The target is a DUF2384 domain-containing protein from a Gammaproteobacteria bacterium. The site addressed here is a largely helical surface with both nonpolar and charged side chains, and the starting design is a 92-residue minibinder.

Target sequence: MFARTADTIDEDLQIQAGADNLTRDELAEAGITGFFAIAREWGINNDEARILLGNPSRSRFYELRKGNPAACHSLGDDELDRLAYLTGIYAMLNILYSADSHTDWLRNESNLPADALYRPWGLGSPLQYMLSGQLKALSDIHEYVNAERGGM

Starting binder sequence: MDDDDDERFSSLVDEILDADAGGASVDTLVDIAESFLDDSWSSTAKSIVRFQIRYKFGRSSSSSSLSSSRRDELFDLLFRPLRRIDAAERRR

Backbone model:
Amino acid sequence: MFARTADTIDEDLQIQAGADNLTRDELAEAGITGFFAIAREWGINNDEARILLGNPSRSRFYELRKGNPAACHSLGDDELDRLAYLTGIYAMLNILYSADSHTDWLRNESNLPADALYRPWGLGSPLQYMLSGQLKALSDIHEYVNAERGGM
Amino acid sequence: MDDDDDERFSSLVDEILDADAGGASVDTLVDIAESFLDDSWSSTAKSIVRFQIRYKFGRSSSSSSLSSSRRDELFDLLFRPLRRIDAAERRR
């Protein structure tokens, strides 16, 4: 339960808007830096990386890859959520596996129908599912890996 | 020991959660986290920590249900594995 006055709310909104812009810009820059480091370790090519970011235009993707601050600052909420899932998946896979093994985990394909009963991506590999381009796919992998980390 | 390291990271997570509950800005939360990251951490690992803190605490109060499972997630995700990855990945 919060108490606020009208005058305080007005002044806070103006200060908050300025602070929110700086915080969001720093969030976006940190996320882009982390993402391309992860993509390099995962051996993901530029087309795959673009899909994971939500299919930005090739021009915009190039500017992001270069670390152009203006391009980073233009990231929307969907792209920031993608970065959160991807960095989370990376960290949890390093709890579960060695660096070499978690990259292999992402590419481990299965054709066994029984495996489709126990995983959200069905047949194929986790990376193939993530490359569907859907935010839900990243969320599903994140949830699955988090459950495996916790032992359930 | 190893128990001292786990306890130190657990205390850091508690400090971040307590500061957030007390109304600290996200910049303050990042400063708390970065105070525990020494020079052995790469700039990339520090960027991931900055991102995760800003994402989890700075996007609004809508995801402010900071339960004990959130505490465990933050501990396991942010500090232990990132330190190891940083040591393996970065060279000077």

Initially, the binder's third helix lies against target Leu27, Thr33, Ala37, Ala84 and Thr87, while its fourth reaches target Asn94, Ile95 and Arg149. All structures and binding outcomes are computational estimates, and none has been measured. Each round mutates the incumbent, the best design so far, and is compared with it. Residues belong to the binder unless identified as the target's.

Round 1 introduces p.Ser47Leu/p.Ile48Ala/p.Gly58Tyr/p.Arg84Ala. In the third helix, Ser47 rests on target Thr33, Ile48 grazes target Gly34 and Thr87, and Gly58 has no stable contact. In the fourth, Arg84 hydrogen-bonds to the backbone of target Asn94. On evaluation, the combination is predicted to help binding, and it becomes the incumbent. In a shifted pose, Leu47 covers target Thr33 and Gly34, Ala48 meets target Thr87 and Tyr90, and Ala84 meets target Ile95, while Tyr58 finds no steady partner. Closer nonpolar packing may outweigh the loss of the salt bridge from Arg54 to target Glu26, but no single mutation can be credited.

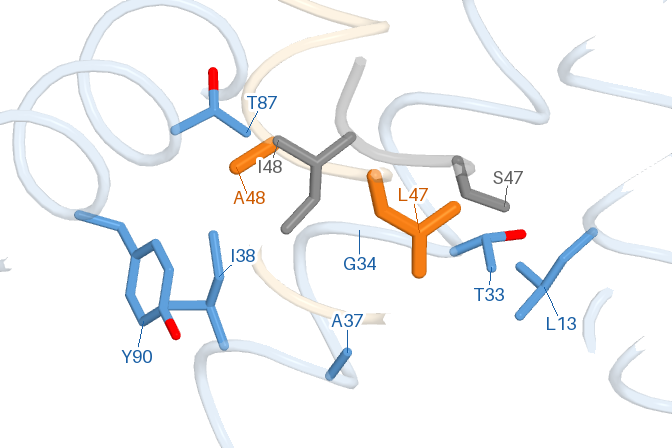
Close-up of p.Ser47Leu/p.Ile48Ala near target Thr33, Gly34, Thr87 and Tyr90, with old side chains gray, new ones orange and target residues blue. These views use one predicted model apiece and draw its polar contacts as dashes; the discussion ignores those that don't recur across predictions.

Round 2 tests p.Thr44Tyr. Thr44, in the third helix, nestles against target Ala37, Ile38, Glu41 and Tyr90 and hydrogen-bonds to that glutamate. Due to this mutation, the modelled interaction is severely undermined, and the incumbent stays. No reliable pose emerges. A space that suits a small hydroxyl-bearing residue probably cannot hold an aromatic ring.

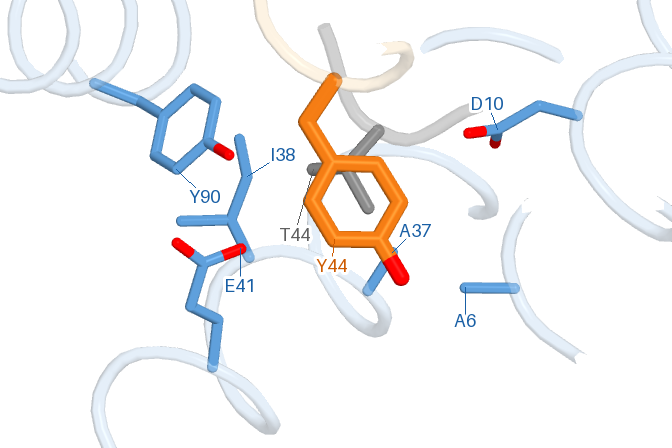
Close-up of p.Thr44Tyr with target Ala37, Ile38, Glu41 and Tyr90.

Round 3 makes p.Ala45Leu at the adjacent position, where alanine only brushes target Tyr90 and Asn94. The mutant shows enhanced predicted binding and is carried forward. The pose adjusts, and Leu45 packs against both residues. The longer nonpolar side chain likely fills space that a methyl group leaves open.

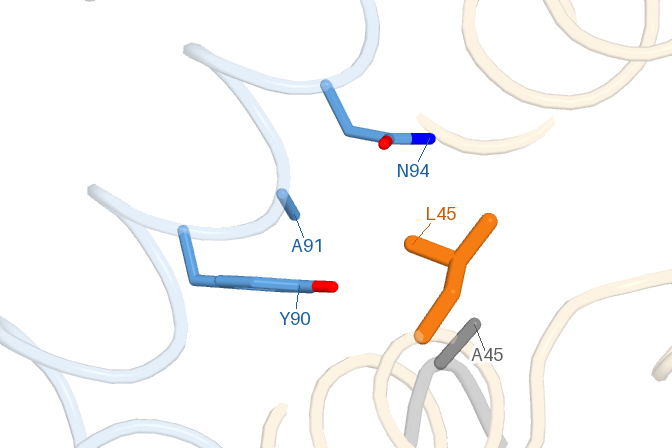
Close-up of p.Ala45Leu with target Tyr90, Ala91 and Asn94.

Round 4 combines p.Leu45Ile/p.Ile85Gly/p.Ala88Asn/p.Arg92Tyr. Leu45 lies on target Tyr90 and Asn94, Ile85 and Ala88 of the fourth helix contact target Ile95, and the terminal Arg92 hydrogen-bonds to the backbone of target Asn94 and Tyr97. This variant may well bind far less tightly than the incumbent, according to the prediction, and is dropped. Ile45 keeps its partners and adds target Ala91, but the other new residues disengage as the pose moves. Losing their grip around target Ile95 is a plausible cause, and glycine may also weaken the helix.

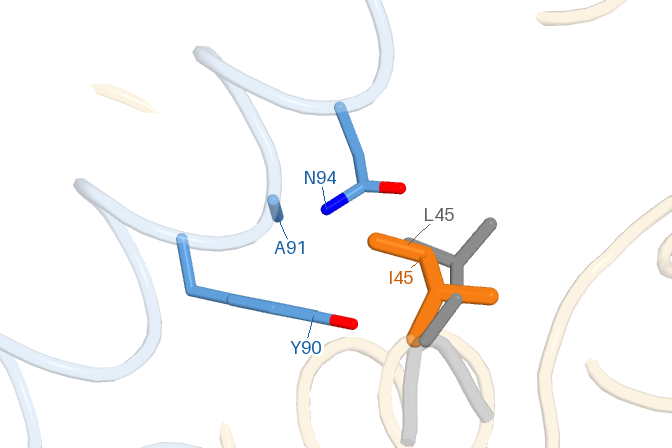
Close-up of p.Leu45Ile with target Tyr90, Ala91 and Asn94.

Round 5 applies p.Phe51Arg/p.Gln52Thr/p.Arg59Tyr/p.Glu89Tyr. Phe51, midway along the third helix, sits among target Leu27, Ala30, Gly31, Leu83, Ala84 and Thr87. Gln52 hydrogen-bonds to target Thr87 and the target Ala84 backbone, Arg59 skims target Asp77 and Asp81, and Glu89 hydrogen-bonds to target Asn94. The set is computed to hurt binding badly and is discarded. The binder cannot be placed with confidence. Putting a charge into the largely nonpolar hollow around Phe51 is one likely problem, and threonine may be too short to replace the glutamine's hydrogen bonds.

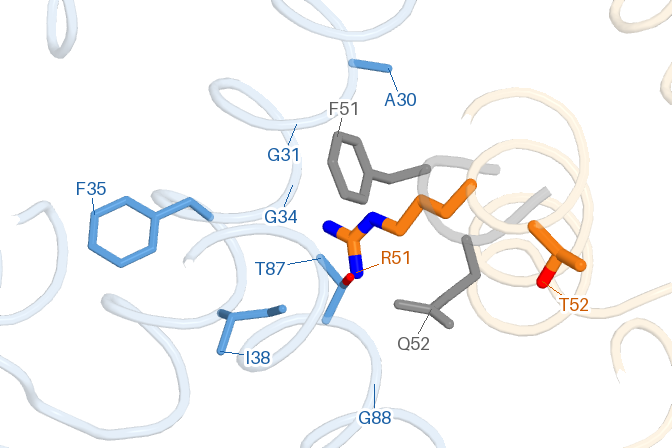
Close-up of p.Phe51Arg/p.Gln52Thr, laid onto the earlier design's pose, with target Ala30, Gly31, Thr87 and Gly88.

Round 6 tests p.Ala33Leu/p.Phe57Leu/p.Phe75Leu, in the second, third and fourth helices, at positions with no stable target contact. With these mutations, the predicted interaction is essentially undisturbed, and the incumbent is retained. None of the leucines engages the target, although Tyr55 loses contact with target Leu80. These nonpolar exchanges appear to be tolerated as a group.

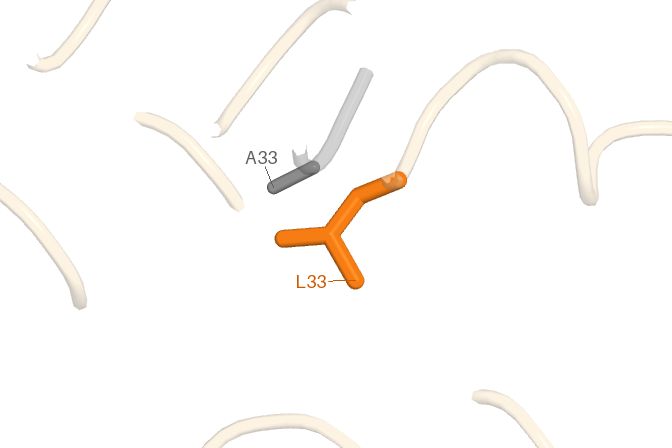
Close-up of p.Ala33Leu, with no target residue near enough to be drawn.

Round 7 introduces p.Lys56Phe/p.Phe57Leu/p.Arg80Asp. Lys56 and Phe57 lack regular partners on the target, while Arg80, in the fourth helix, lies near the like-charged target Arg149. Predicted binding is greatly enhanced in this mutant, which becomes the incumbent. Phe56 packs against target Phe2, whereas Leu57 and Asp80 make no lasting contact. As the pose shifts, Tyr58 moves from target Arg24 to target Thr23, and Asp27 is no longer close to target Glu26. Aromatic packing and relief of charge repulsion could both contribute, but their shares are unresolved.

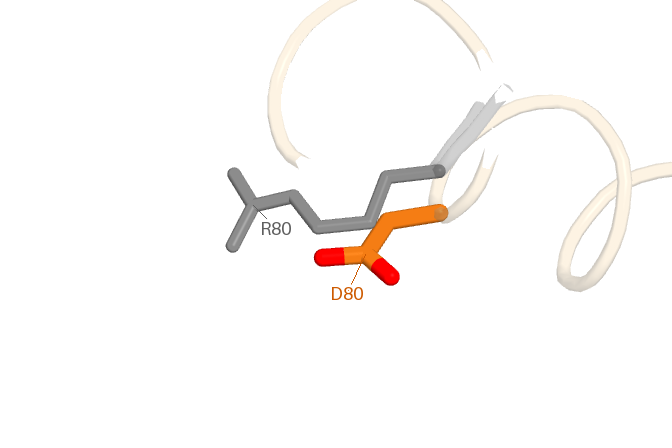
Close-up of p.Arg80Asp, with no target residue within drawing range.

Round 8 makes p.Asp6Glu in the first helix, where the aspartate has no steady contact with the target. Taken alone, this mutation is expected to leave the binder much less tightly bound than the incumbent, and it is rejected. Glu6 is equally unengaged, while Asp27 again approaches target Glu26 and Tyr58 touches target Arg24. These distant changes do not readily explain so large an effect.

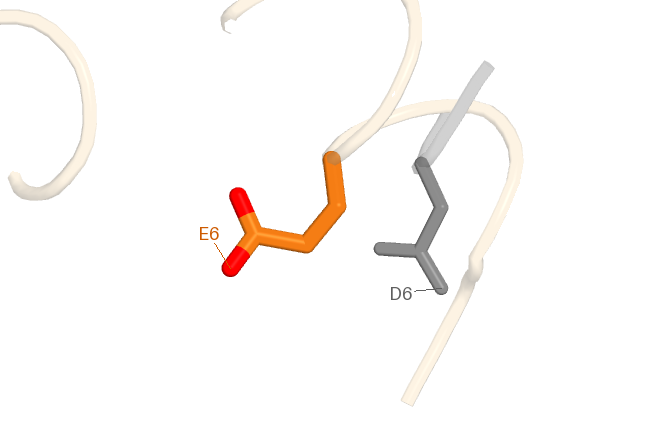
Close-up of p.Asp6Glu, with no target residue nearby to draw.

Round 9 evaluates p.Val26Leu in the second helix, where valine no longer holds a stable target contact. The mutation hurts computed binding and is not kept. Leu26 reaches target Thr23, but neighbouring Asp27 comes close to target Glu26. Repulsion between these acids may offset the added packing, so a new contact is not necessarily a gain.

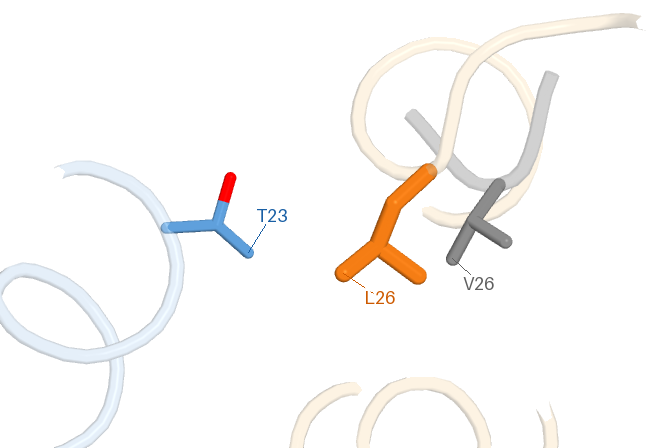
Close-up of p.Val26Leu with target Thr23.

Round 10 combines p.Asp27Asn/p.Phe56Tyr/p.Leu82Gln/p.Arg92His. Asp27 grazes target Thr23, Phe56 lies on target Phe2, Leu82 has no regular partner, and Arg92 hydrogen-bonds to the target Tyr97 backbone. Owing to these mutations, the modelled interaction is strongly undermined, and the incumbent stands. The binder adopts a different pose, with Gln82 packed against and hydrogen-bonded to target Tyr85 and the other new residues disengaged. The lost contacts at positions 56 and 92 may matter more than the one gained.

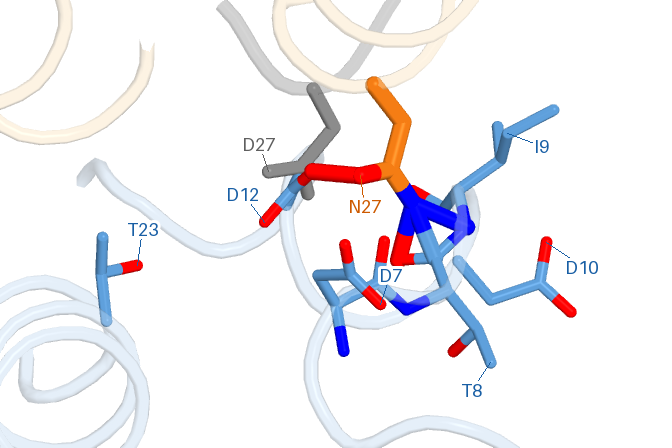
Close-up of p.Asp27Asn with target Asp7, Asp10, Asp12 and Thr23.

Round 11 tests p.Ser10Arg/p.Ser43Pro/p.Ser65Ala, in the first helix, the third helix and a loop. None of these serines contacts the target consistently. The mutant's predicted binding is diminished, and it is set aside. The replacements also remain unengaged, while Tyr58 picks up target Arg24 and Leu27. The contacts offer no clear explanation, though proline might alter the third helix beside Thr44.

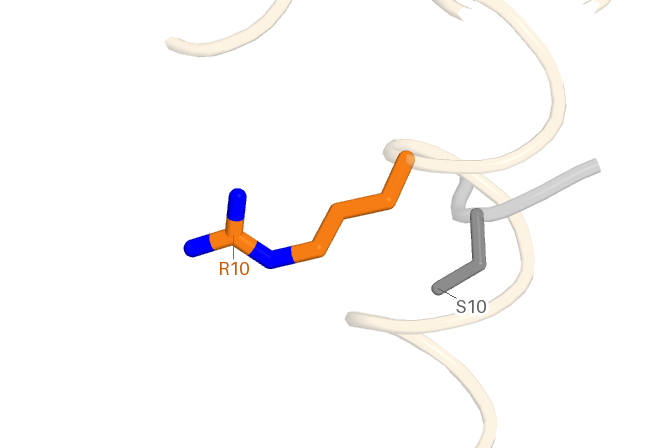
Close-up of p.Ser10Arg, with the old binder laid onto the new pose and no target residue in range.

Round 12 applies p.Leu78Met/p.Leu82Asp/p.Arg92Met. Neither fourth-helix leucine has a steady target contact, while Arg92 bonds to the target Tyr97 backbone. This variant is expected to bind far less tightly than the incumbent and is dropped. Asp82 packs and hydrogen-bonds with target Tyr85, but neither methionine engages. In the shifted pose, Ala84 and Ile85 leave target Ile95, and Thr44 loses its hydrogen bond to target Glu41. As in round 10, a polar residue at position 82 may draw the helix toward a less favorable placement, though Arg92 is again replaced too.

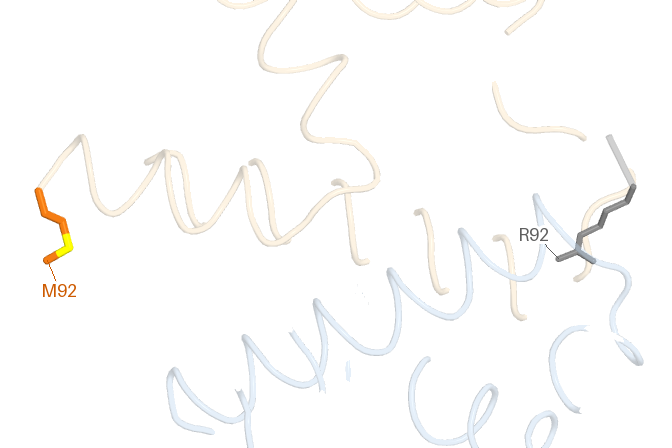
Close-up of p.Arg92Met, with the old binder laid onto the new pose and no target residue close enough to show.

Round 13 introduces p.Tyr58Val/p.Ser60Lys/p.Ser62Arg/p.Arg92Val. Tyr58 rests on target Thr23, the loop serines have no stable partners, and Arg92 holds the target Tyr97 backbone. Evaluation predicts that the combination hurts binding substantially, so the incumbent remains. The pose moves, Val58 contacts target Leu27 instead, and the other new residues stay unengaged. Arg59 gains a salt bridge to target Asp77, which apparently cannot compensate for the lost contacts and the return of Asp27 toward target Glu26.

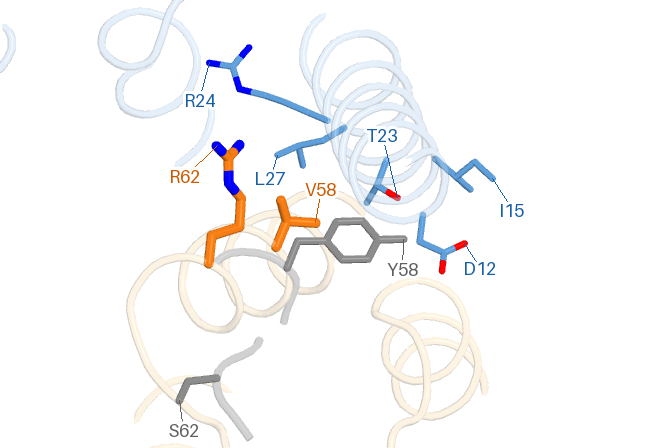
Close-up of p.Tyr58Val/p.Ser62Arg with target Asp12, Ile15, Thr23, Arg24 and Leu27.

Round 14 tests p.Ala48Val/p.Glu73Asn/p.Ala88Met/p.Arg92Glu. Ala48 touches target Thr87, Ala88 touches target Ile95, Glu73 has no steady partner, and Arg92 bonds to the target Tyr97 backbone. Due to these mutations, the computed interaction is greatly undermined, and none is adopted. Val48 adds target Tyr90, but the other replacements make no lasting contact, and Glu89 loses its bond to target Asn94 as the pose shifts. Methionine may be too bulky at position 88, and glutamate cannot donate the arginine's hydrogen bond.

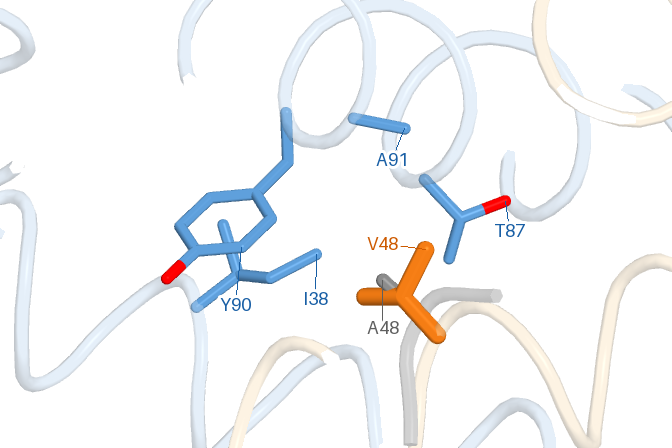
Close-up of p.Ala48Val with target Ile38, Thr87, Tyr90 and Ala91.

Round 15 makes p.Leu78Ile in the fourth helix, where leucine has no consistent target contact. The mutant shows sharply diminished predicted binding and is rejected. Ile78 has no partner either, yet the pose shifts and Tyr58 meets target Arg24 and Leu27. The contacts leave the loss unexplained, although the branch close to isoleucine's backbone could disturb the binder's own helix packing.

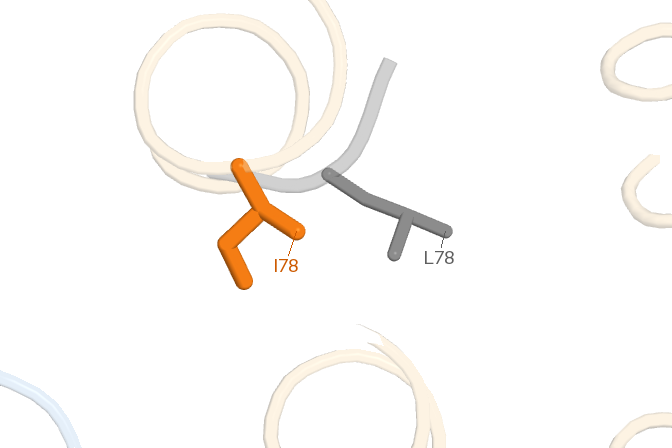
Close-up of p.Leu78Ile, with the old binder laid onto the new pose and no target residue near enough to draw.

Round 16 tests p.Asp39Ser in the loop before the third helix, where the aspartate makes no stable target contact. Taken alone, this variant is predicted to bind much less tightly than the incumbent, which is retained. Ser39 stays unengaged, but the pose moves, Tyr58 reaches target Leu27, and Glu89 loses its bond to target Asn94. Any effect is presumably indirect, perhaps through the loop's shape.

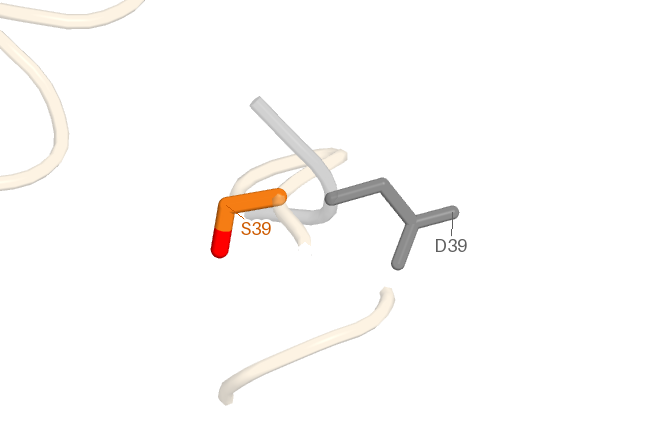
Close-up of p.Asp39Ser, with the old binder laid onto the new pose and no target residue in range.

Round 17 combines p.Val49Ile/p.Gln52Lys/p.Glu89Ala. Val49 brushes target Ala91, Gln52 hydrogen-bonds to target Thr87 and the target Ala84 backbone, and Glu89 bonds to target Asn94. The set is computed to hurt binding severely and is discarded. Lys52 lies against target Thr87 and Gly88, as glutamine does, but without the hydrogen bonds. Ile49 and Ala89 have no steady partners, and the shifted pose frees Arg92 from target Tyr97. The loss of these polar anchors is a likely cause.

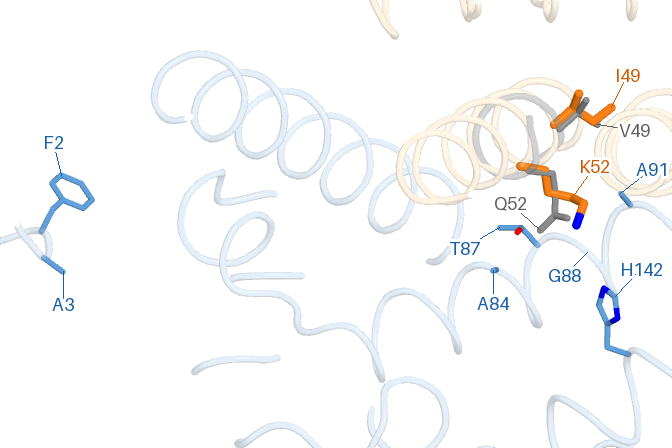
Close-up of p.Val49Ile/p.Gln52Lys with target Ala84, Thr87, Gly88 and Ala91.

Round 18 applies p.Ala48Met/p.Gln52Arg/p.Glu73Met/p.Arg92Glu. Ala48 and Gln52 both meet target Thr87, Gln52 also bonds to the target Ala84 backbone, Glu73 is unengaged, and Arg92 bonds to the target Tyr97 backbone. With these mutations, the modelled interaction is heavily undermined, and the incumbent stays. Met48 reaches target Tyr90 and Ala91, Arg52 keeps the hydrogen bonds but not the packing, and Met73 and Glu92 have no steady partners. Thr44 leaves target Ala37 and Ile38, suggesting that the larger side chains displace the third helix, though the loss of Arg92 may also contribute.

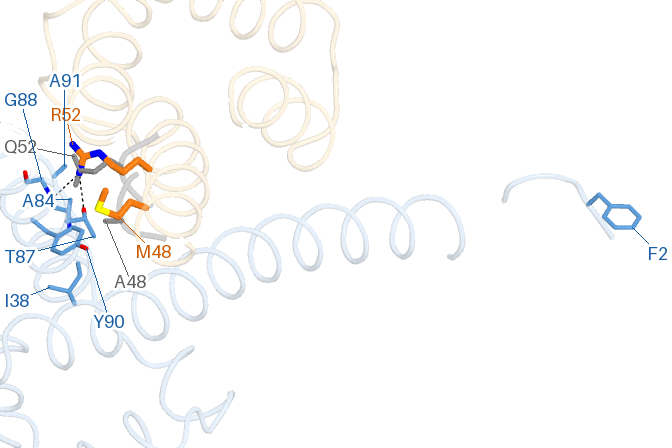
Close-up of p.Ala48Met/p.Gln52Arg with target Ala84, Thr87, Tyr90 and Ala91.

The best design overall is the round 7 incumbent, p.Ala45Leu/p.Ser47Leu/p.Ile48Ala/p.Lys56Phe/p.Phe57Leu/p.Gly58Tyr/p.Arg80Asp/p.Arg84Ala. Its interface is confidently modelled, and its predicted binding is far better than that of the starting design.

Final binder sequence: MDDDDDERFSSLVDEILDADAGGASVDTLVDIAESFLDDSWSSTLKLAVRFQIRYFLYRSSSSSSLSSSRRDELFDLLFDPLRAIDAAERRR

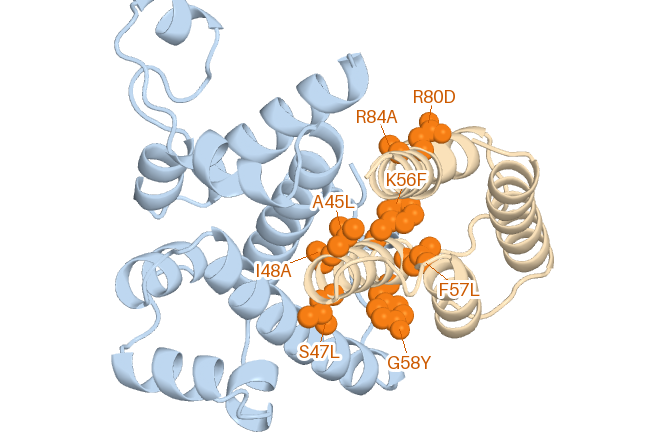
The whole final complex, with the target pale blue, the binder pale orange and side chains that differ from the start as orange spheres.

For this target, the predictions favor a closely fitted third helix. It carries a small polar Thr44 beside target Glu41, leucines at 45 and 47 against target Tyr90 and Thr33, and a small Ala48 against target Thr87. Aromatic Phe51 fills the hollow lined by target Leu27 and Leu83, and neutral Gln52 both packs and hydrogen-bonds at target Thr87. Further along, Tyr55 bonds to target Asp81, Phe56 meets target Phe2, and Tyr58 meets target Thr23. On the fourth helix and tail, the favored arrangement is nonpolar Ala84, Ile85 and Ala88 around target Ile95, with Glu89 and Arg92 hydrogen-bonding to target Asn94 and Tyr97. Among these interface positions, only 44 and 45 are tested singly, so the other preferences are inferred from contacts and combined mutations.

The predictions disfavor a bulky ring at position 44 and, less certainly, a charge at 51 or 52, larger residues at 48 or 88, polar residues at 82, and replacement of Arg92. They also tend to favor keeping like charges away from target Glu26 and Arg149. Finally, they favor leaving Asp6, Asp39 and Leu78 in place, since even modest changes there sharply lower predicted binding despite the absence of steady target contact.